# Mutating a nanobody against a bacterial WYL domain protein

A proline set within a strand marked this site on a bacterial WYL domain-containing protein. Its ring offered a small nonpolar surface, close to a glycine-rich stretch with accessible backbone.

Target sequence: MNPAICQAIRERRILAFTYDGHPRIVEPHCYGLTRTGKEAIRCYQTGGSGVRPDATPWHLMTVSKMIGLQILEDSFSTSRPGYKRGDEHMTTIFEQL

Starting nanobody: EVQLVESGGGLVQPGGSLRLSCAASDYTSSIGVMGWYRQAPGKGREFVAAILLEKVLMYADSVKGRFTISRDNSKNTVYLQMNSLRAEDTAVYYCAANGPGKFYAQYWGQGTQVTVSS

Backbone model:
């Protein structure tokens, strides 16, 4: 469990990292453990690349696959449409909006 | 419509350096992501480096510490300084830019060949 990610969610900070070969700028919404025991972030992509024209900008991204993770000074104000607390894909939630 | 023009490719010895340039036509402030991809013979196109939000720099692990991306907004030009080049860096290098509000590379240059050989 990474306390800095928890704090970023509490402070509504933007995250930047490379994931699956694409630069990503995201709004982290929920941080927890999946059923396979992997740490993951439910996040909404607002910049970068890797989202096909008709694909959702919502992602469930595994923390261990994030390369060069940066917590930016930039922040966001509110959760994105479609966000629900208590992410059903997580067995343990460390932090959420 | 944005057009991207790359330059600076060529033949270089291992350990050498090259600087690639990518000039964008019809620049607007809405182009928030510009970057570089490469494609080696027989392989898929892979991410190399990007600059986002005018100052967030991102690199593929394979080039981190050797390549530096920068941008000159007055010329709407992005540069890739490539140092400590290796044979594995041999590829066609493509400049790419997202369209306004898009999260994928919509505009691509024609590519410039970089060959690293002894």
């Amino acid at each position: 469990m990474n306390p800095a990610i928890c704090q970023a969610i509490r402070e509504r900070r933007i995250l930047a990292f490379t994931y699956d070969g694409h630069p990503r700028i995201v709004e982290p919404h929920c941080y927890g453990l999946t059923r396979t025991g992997k740490e993951a972030i439910r996040c909404y992509q607002t910049g970068g690349s890797g989202v096909r024209p008709d694909a959702t900008p919502w992602h469930l991204m595994t923390v261990s696959k994030m390369i060069g993770l940066q917590i930016l000074e930039d922040s966001f104000s509110t959760s994105r449409p479609g966000y629900k607390r208590g992410d059903e894909h997580m067995t343990t939630i460390f932090e959420q909006l | 419509e944005v057009q991207l023009v790359e330059s600076g490719g060529g033949l270089v010895q291992p350990g050498g350096s090259l600087r690639l340039s990518c000039a964008a036509s019809d620049y607007t402030s809405s182009i928030g992501v510009m970057g570089w991809y490469r494609q080696a013979p027989g392989k898929g196109r892979e991410f190399v480096a990007a600059i986002l939000l005018e100052k967030v720099l991102m690199y593929a692990d394979s080039v981190k510490g050797r390549f530096t991306i920068s941008r000159d907004n007055s010329k709407n030009t992005v540069y890739l300084q490539m140092n400590s080049l290796r044979a594995e860096d041999t590829a066609v290098y493509y400049c790419a830019a997202n369209g306004p509000g898009k999260f994928y590379a919509q505009y691509w240059g024609q590519g410039t060949q970089v060959t690293v050989s002894s």

All structures and outcomes here were computed, and none was tested experimentally. Residues are numbered sequentially along each chain, not by an antibody scheme.

At the start, that proline, target Pro23, met the binder's framework residue Phe47 and its CDR2 residues Ala50, Leu52 and Met58. CDR3 lay along the target from Thr46 to Pro53. Each trial mutated the best design so far, called the template, and was compared with it. Only improvements were carried forward.

## Trial 1: M58K

M58K, in CDR2, scored far below the template. Methionine had rested against target Ala16, Phe17 and Pro23, whereas the lysine variant could not be placed reliably. Lysine is similarly long and flexible, but its charged tip was probably costly to bury on this nonpolar patch.

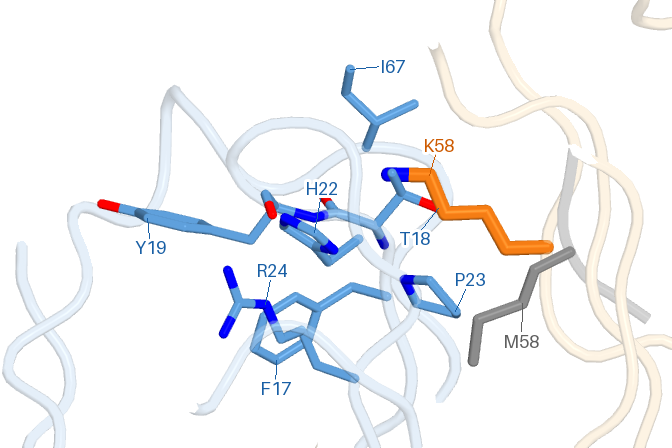
M58K overlaid on the template's pose near target Phe17, Thr18 and Pro23, with the old side chain gray, the new one orange and target residues blue. In every panel, a dashed line is a polar contact in that particular model; the text counts only contacts that most of the models share.

## Trial 2: L52R

L52R, also in CDR2, was predicted to be severely damaging. Leucine had covered target Pro23 and Ile25, and with arginine no dependable binding arrangement emerged. Those hydrocarbon side chains offer nothing to replace the water around a charged group, which may explain the loss.

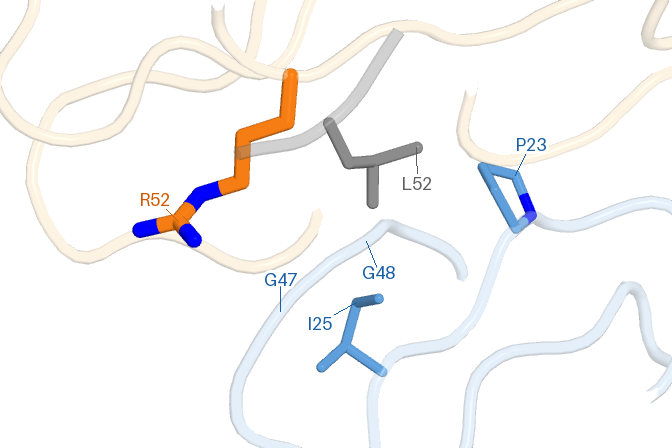
L52R overlaid on the template's pose beside target Pro23, Ile25 and Gly48.

## Trial 3: N98H

The CDR3 mutation N98H scored about level with the template and was not kept. Asparagine had hydrogen-bonded to the backbone of target Gly48, while histidine simply leaned against that residue. Binder Leu53 gained contact with target Ile25, and binder Tyr37 lost its hydrogen bond to target Ser49. These changes may have roughly cancelled.

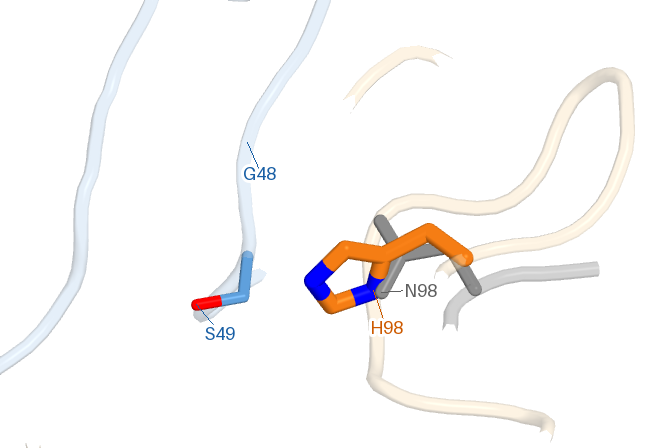
N98H beside target Gly48 and Ser49.

## Trial 4: F103L

With F103L in CDR3, the design was expected to be a much stronger binder, and it became the template. Like phenylalanine, leucine touched target Thr46, Gly47 and Val51 and formed backbone hydrogen bonds with Gly50 and Val51. It also reached target Gln45, while binder Leu53 met target Ile25. Leucine may fit this stretch more comfortably than a broad, rigid ring does.

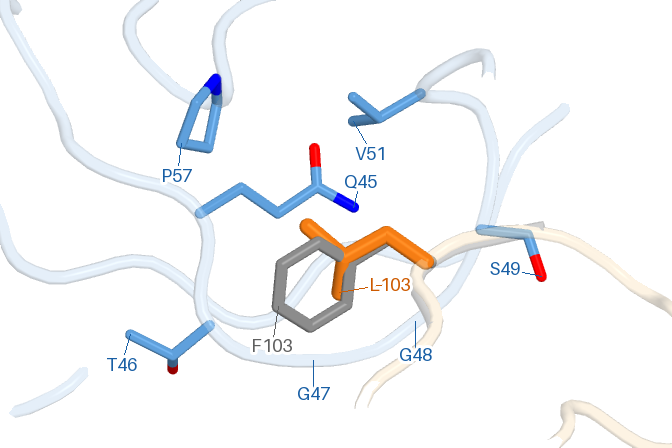
F103L among target Gln45, Thr46, Gly47 and Val51.

## Trial 5: Y104G

Y104G, at the next CDR3 position, was far inferior by the score. Tyrosine had lain against target Pro53. Glycine instead made a backbone hydrogen bond with target Gly48, and binder Leu103 lost its backbone bonds to target Gly50 and Val51. Aromatic rings pair well with proline, so removing this one, while adding glycine's flexibility, probably let the loop slip.

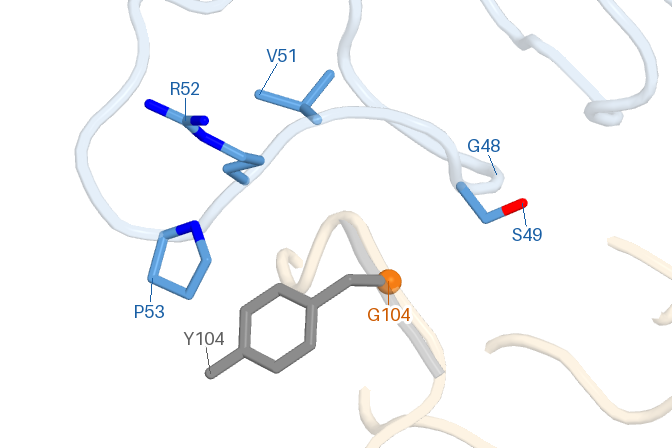
Y104G near target Gly48, Val51 and Pro53.

## Trial 6: L103V

L103V gave a design expected to be a much weaker binder. Valine touched the same target residues as leucine, Gln45, Thr46, Gly47 and Val51, but the backbone hydrogen bonds to Gly50 and Val51 disappeared. Valine is shorter and branches next to the main chain, so it may have reached that surface only by pulling CDR3 out of alignment. A new contact between binder Met58 and target Thr18 did not compensate.

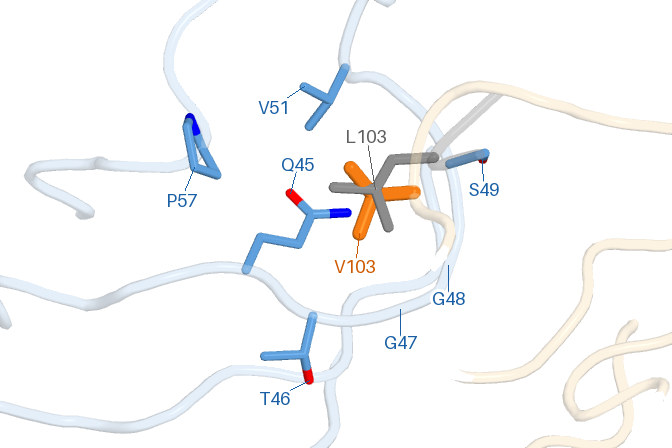
L103V among target Gln45, Thr46, Gly47 and Val51.

## Trial 7: G32Y and M58L

Together, G32Y in CDR1 and M58L in CDR2 scored above the template, and both were carried forward. Binder position 32 had no consistent target contact before or after. Leu58 took over methionine's contacts with target Ala16, Phe17 and Pro23, and binder Tyr59 gained a backbone hydrogen bond to target Thr18. Leucine may have settled this segment while keeping it nonpolar, but neither mutation was tried alone.

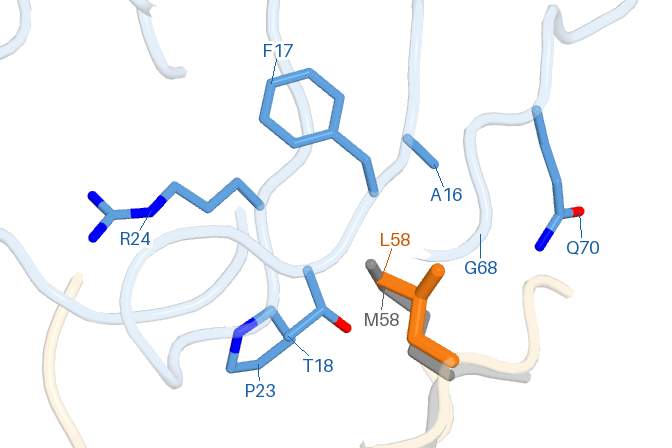
M58L against target Ala16, Phe17 and Pro23.

## Trial 8: L52I and L58D

The CDR2 pair L52I and L58D was predicted to be highly damaging. The leucines had between them covered target Ala16, Phe17, Pro23 and Ile25, and the variant's position on the target became uncertain. Burying aspartate's charge seemed the likelier cause, given trial 1, although isoleucine's different branching could have contributed.

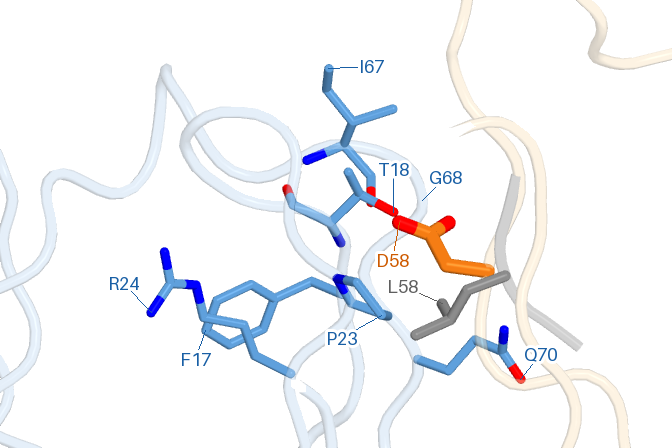
L58D overlaid on the template's pose near target Phe17, Thr18 and Pro23.

## Trial 9: L57T

L57T, in CDR2, was predicted to be tolerated, with no clear gain, so leucine stayed. Either residue hydrogen-bonded to target Gln70 through its backbone, which probably explains why the side chain mattered little. The salt bridge between binder Lys55 and target Asp74 was lost without evident cost.

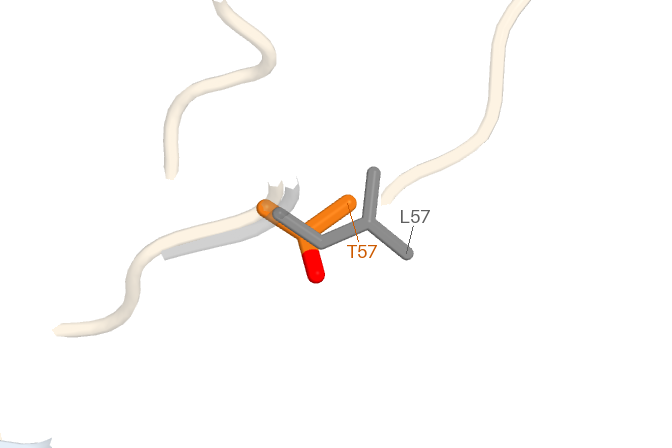
L57T, with no target residue near enough to be drawn.

## Trial 10: Y104F

The Y104F variant scored below the template. Phenylalanine preserved the ring contact with target Pro53, and binder Tyr37 gained a hydrogen bond to target Ser49. The contacts did not explain why losing the hydroxyl hurt, though the penalty was milder than with glycine.

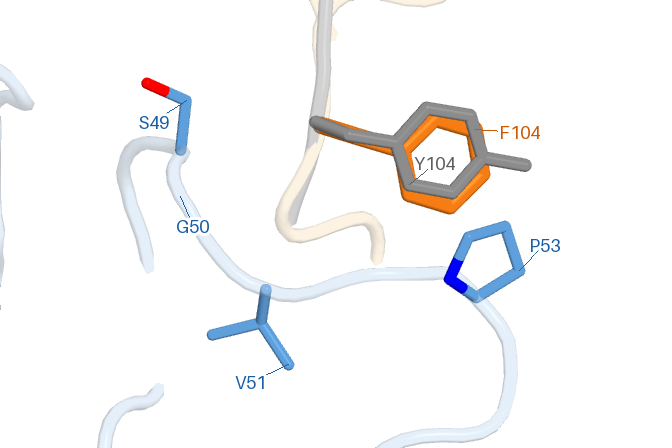
Y104F near target Gly50, Val51 and Pro53.

## Trial 11: L52M and Y59V

Combining L52M and Y59V in CDR2 left the design far inferior by the score. Methionine still met target Pro23 and Ile25, but valine lost tyrosine's backbone hydrogen bond to target Thr18. Binder Leu58 also parted from target Ala16, although binder Tyr37 bonded to target Ser49. CDR2 may have shifted on the target's strands, through either mutation or both.

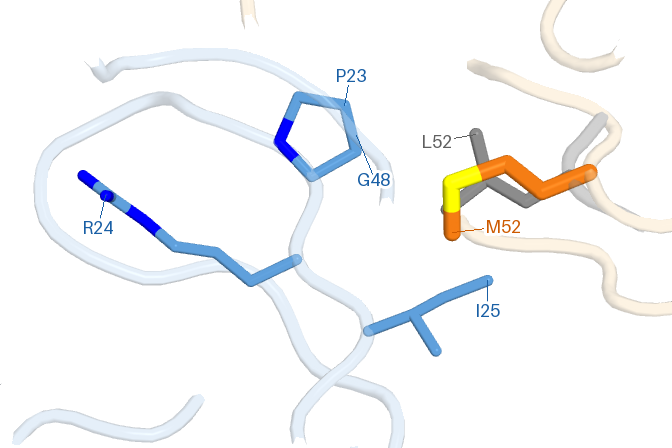
L52M beside target Pro23, Arg24 and Ile25.

## Trial 12: Y32M and V56T

With Y32M in CDR1 and V56T in CDR2, the nanobody was expected to be a weaker binder. Met32 reached target Gly47, where tyrosine had made no steady contact, and binder Tyr37 bonded to target Ser49. However, valine's contact with target Leu72 gave way to a threonine that only grazed Ala16, Gln70 and Leu72. Replacing a methyl with a hydroxyl beside leucine plausibly hurt, but its effect was not isolated.

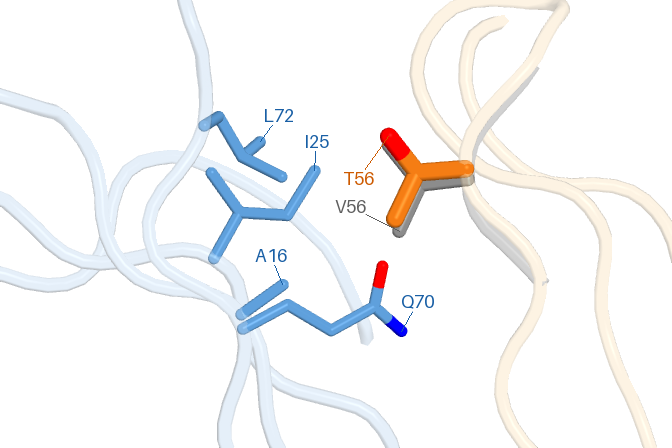
V56T near target Ala16, Gln70 and Leu72.

## Trial 13: L52D

L52D scored far below the template. Leucine's fit against target Pro23 and Ile25 was replaced by no trustworthy arrangement. Aspartate is short and negative, whereas arginine is long and positive, so their shared outcome suggested a need for nonpolar contact here.

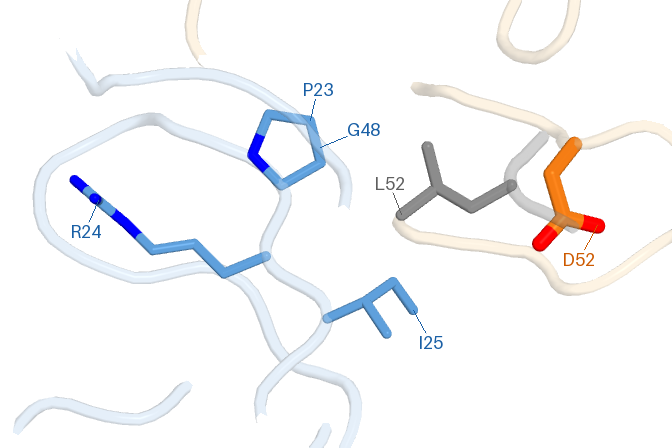
L52D overlaid on the template's pose beside target Pro23, Arg24 and Ile25.

## Trial 14: L52K

The mutation L52K was predicted to be very damaging. Where leucine had sat on target Pro23 and Ile25, lysine left the complex too uncertain to assign contacts. Its hydrocarbon stem apparently could not substitute for leucine while carrying a charged end.

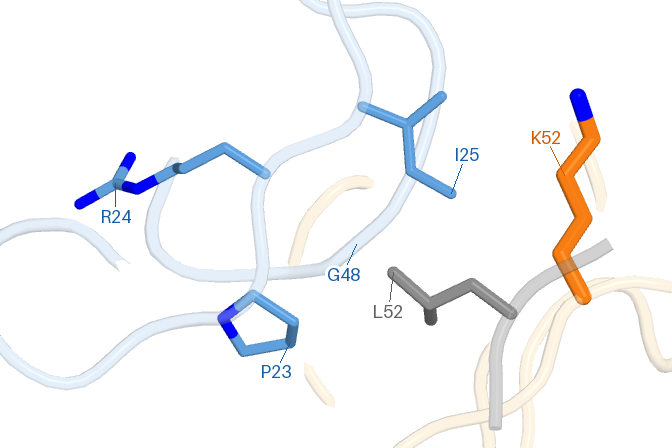
L52K beside target Pro23, Ile25 and Gly48.

## Trial 15: V33M

V33M, in CDR1, was predicted to be advantageous and entered the template. Valine had only brushed target Gly48, while the longer methionine rested against it. Glycine has no side chain to meet a partner halfway, so extra nonpolar reach probably helped. Binder Tyr32 also gained contact with target Gly47 and binder Tyr37 bonded to target Ser49, although binder Ala50 left target Pro23.

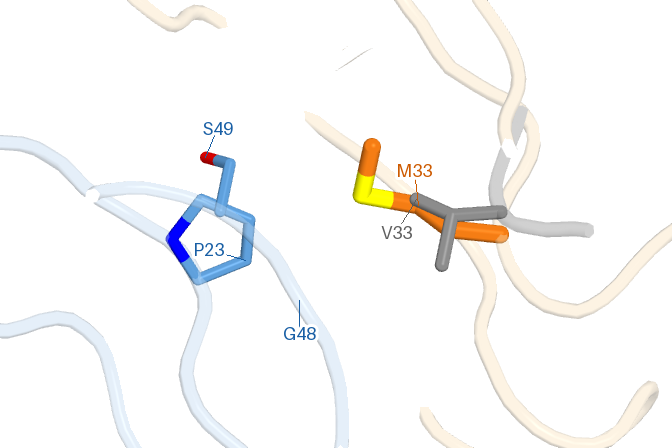
V33M near target Pro23, Gly48 and Ser49.

## Trial 16: M33D and L103F

M33D and L103F together were expected to make a much weaker binder. Aspartate scarcely reached target Gly48, and binder Tyr32 lost target Gly47, while CDR2 gained contacts with target Pro23, Ile25 and Gly48. Phenylalanine retained all of leucine's contacts, including target Gln45, so that contact alone was unlikely to explain trial 4. Both the short, charged side chain and the restored ring may have contributed.

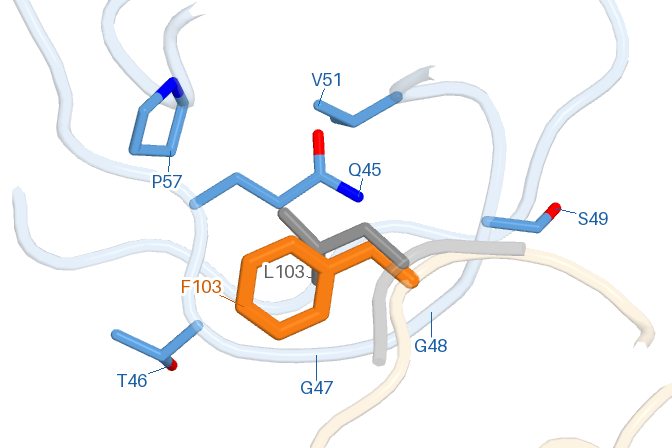
L103F among target Gln45, Thr46, Gly47 and Val51.

## Trial 17: L53I and L58Y

The CDR2 mutations L53I and L58Y scored far below the template. Binder Leu53 had only skimmed target Leu72, whereas Leu58 had nestled against target Ala16, Phe17 and Pro23. The variant had no convincing placement. Tyrosine may have been too bulky for that patch, though a role for isoleucine could not be excluded.

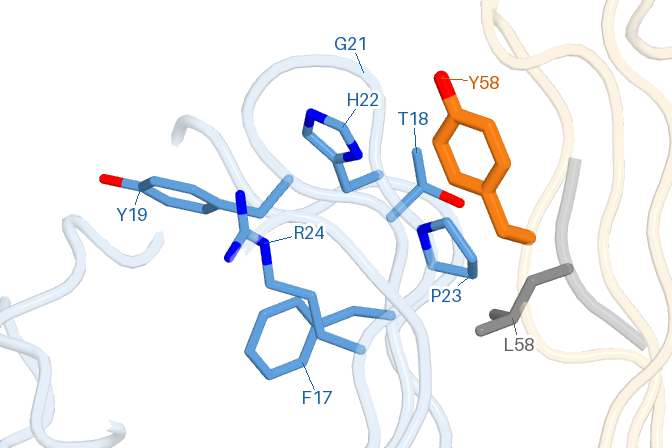
L58Y overlaid on the template's pose near target Phe17, Thr18 and Pro23.

## Trial 18: M33N and Y59T

Paired, M33N and Y59T were greatly inferior by the score. Asparagine made only glancing contact with target Gly48, and binder Tyr32 lost target Gly47. Threonine lacked tyrosine's backbone hydrogen bond and merely brushed target Thr18 and Ile67. Binder Ala50 and Leu52 gained contacts with target Pro23 and Gly48, respectively, but these apparently did not offset the losses. Either mutation could have been responsible.

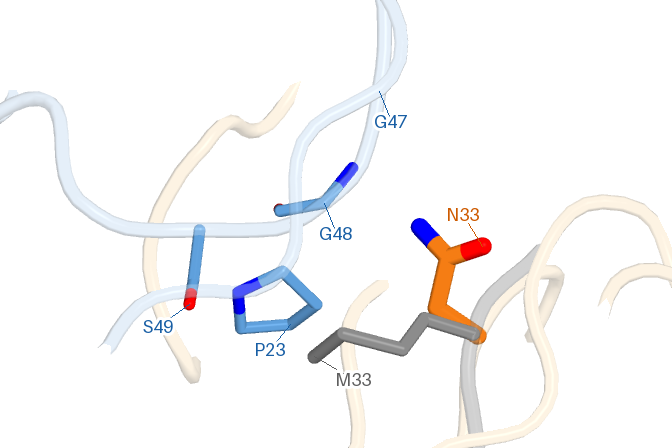
M33N near target Gly47, Gly48 and Ser49.

## The resulting design

The best design came from trial 15. It carried G32Y, V33M, M58L and F103L and scored far above the starting nanobody.

Final sequence: EVQLVESGGGLVQPGGSLRLSCAASDYTSSIYMMGWYRQAPGKGREFVAAILLEKVLLYADSVKGRFTISRDNSKNTVYLQMNSLRAEDTAVYYCAANGPGKLYAQYWGQGTQVTVSS

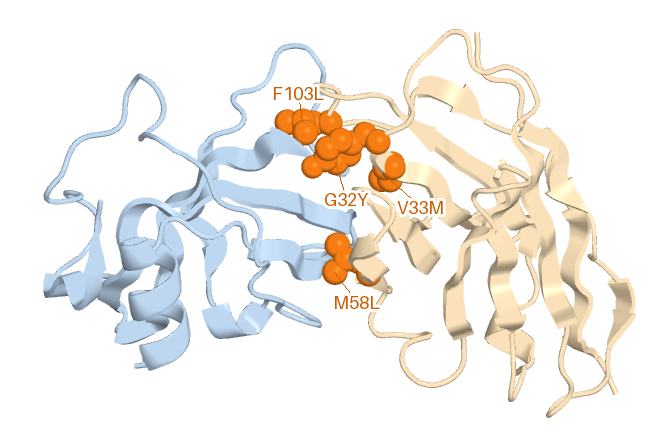
The final complex, with the target pale blue, the binder pale orange and side chains that differ from the start as orange spheres.

## What this target wants from a binder

Around target Pro23, the predictions favored medium-sized nonpolar side chains, with leucine at binder positions 52 and 58 alongside framework Phe47. Binder Val56 extended that surface to target Leu72, and binder Tyr59 supplied a backbone hydrogen bond to target Thr18. Both looked worth retaining, although they were changed only in pairs.

Along the glycine-rich stretch, the predictions favored methionine at binder position 33 to reach target Gly48, leucine at 103 with its backbone bonded to target Gly50 and Val51, and tyrosine at 104 against target Pro53. Binder positions 57 and 98 each accepted the one replacement tried.

The changes to avoid, by these predictions, were charge at binder positions 52 and 58, valine or phenylalanine at 103, and loss of the ring or hydroxyl at 104. Paired mutations also cautioned, less directly, against a bulky aromatic at 58 and short polar side chains at 33.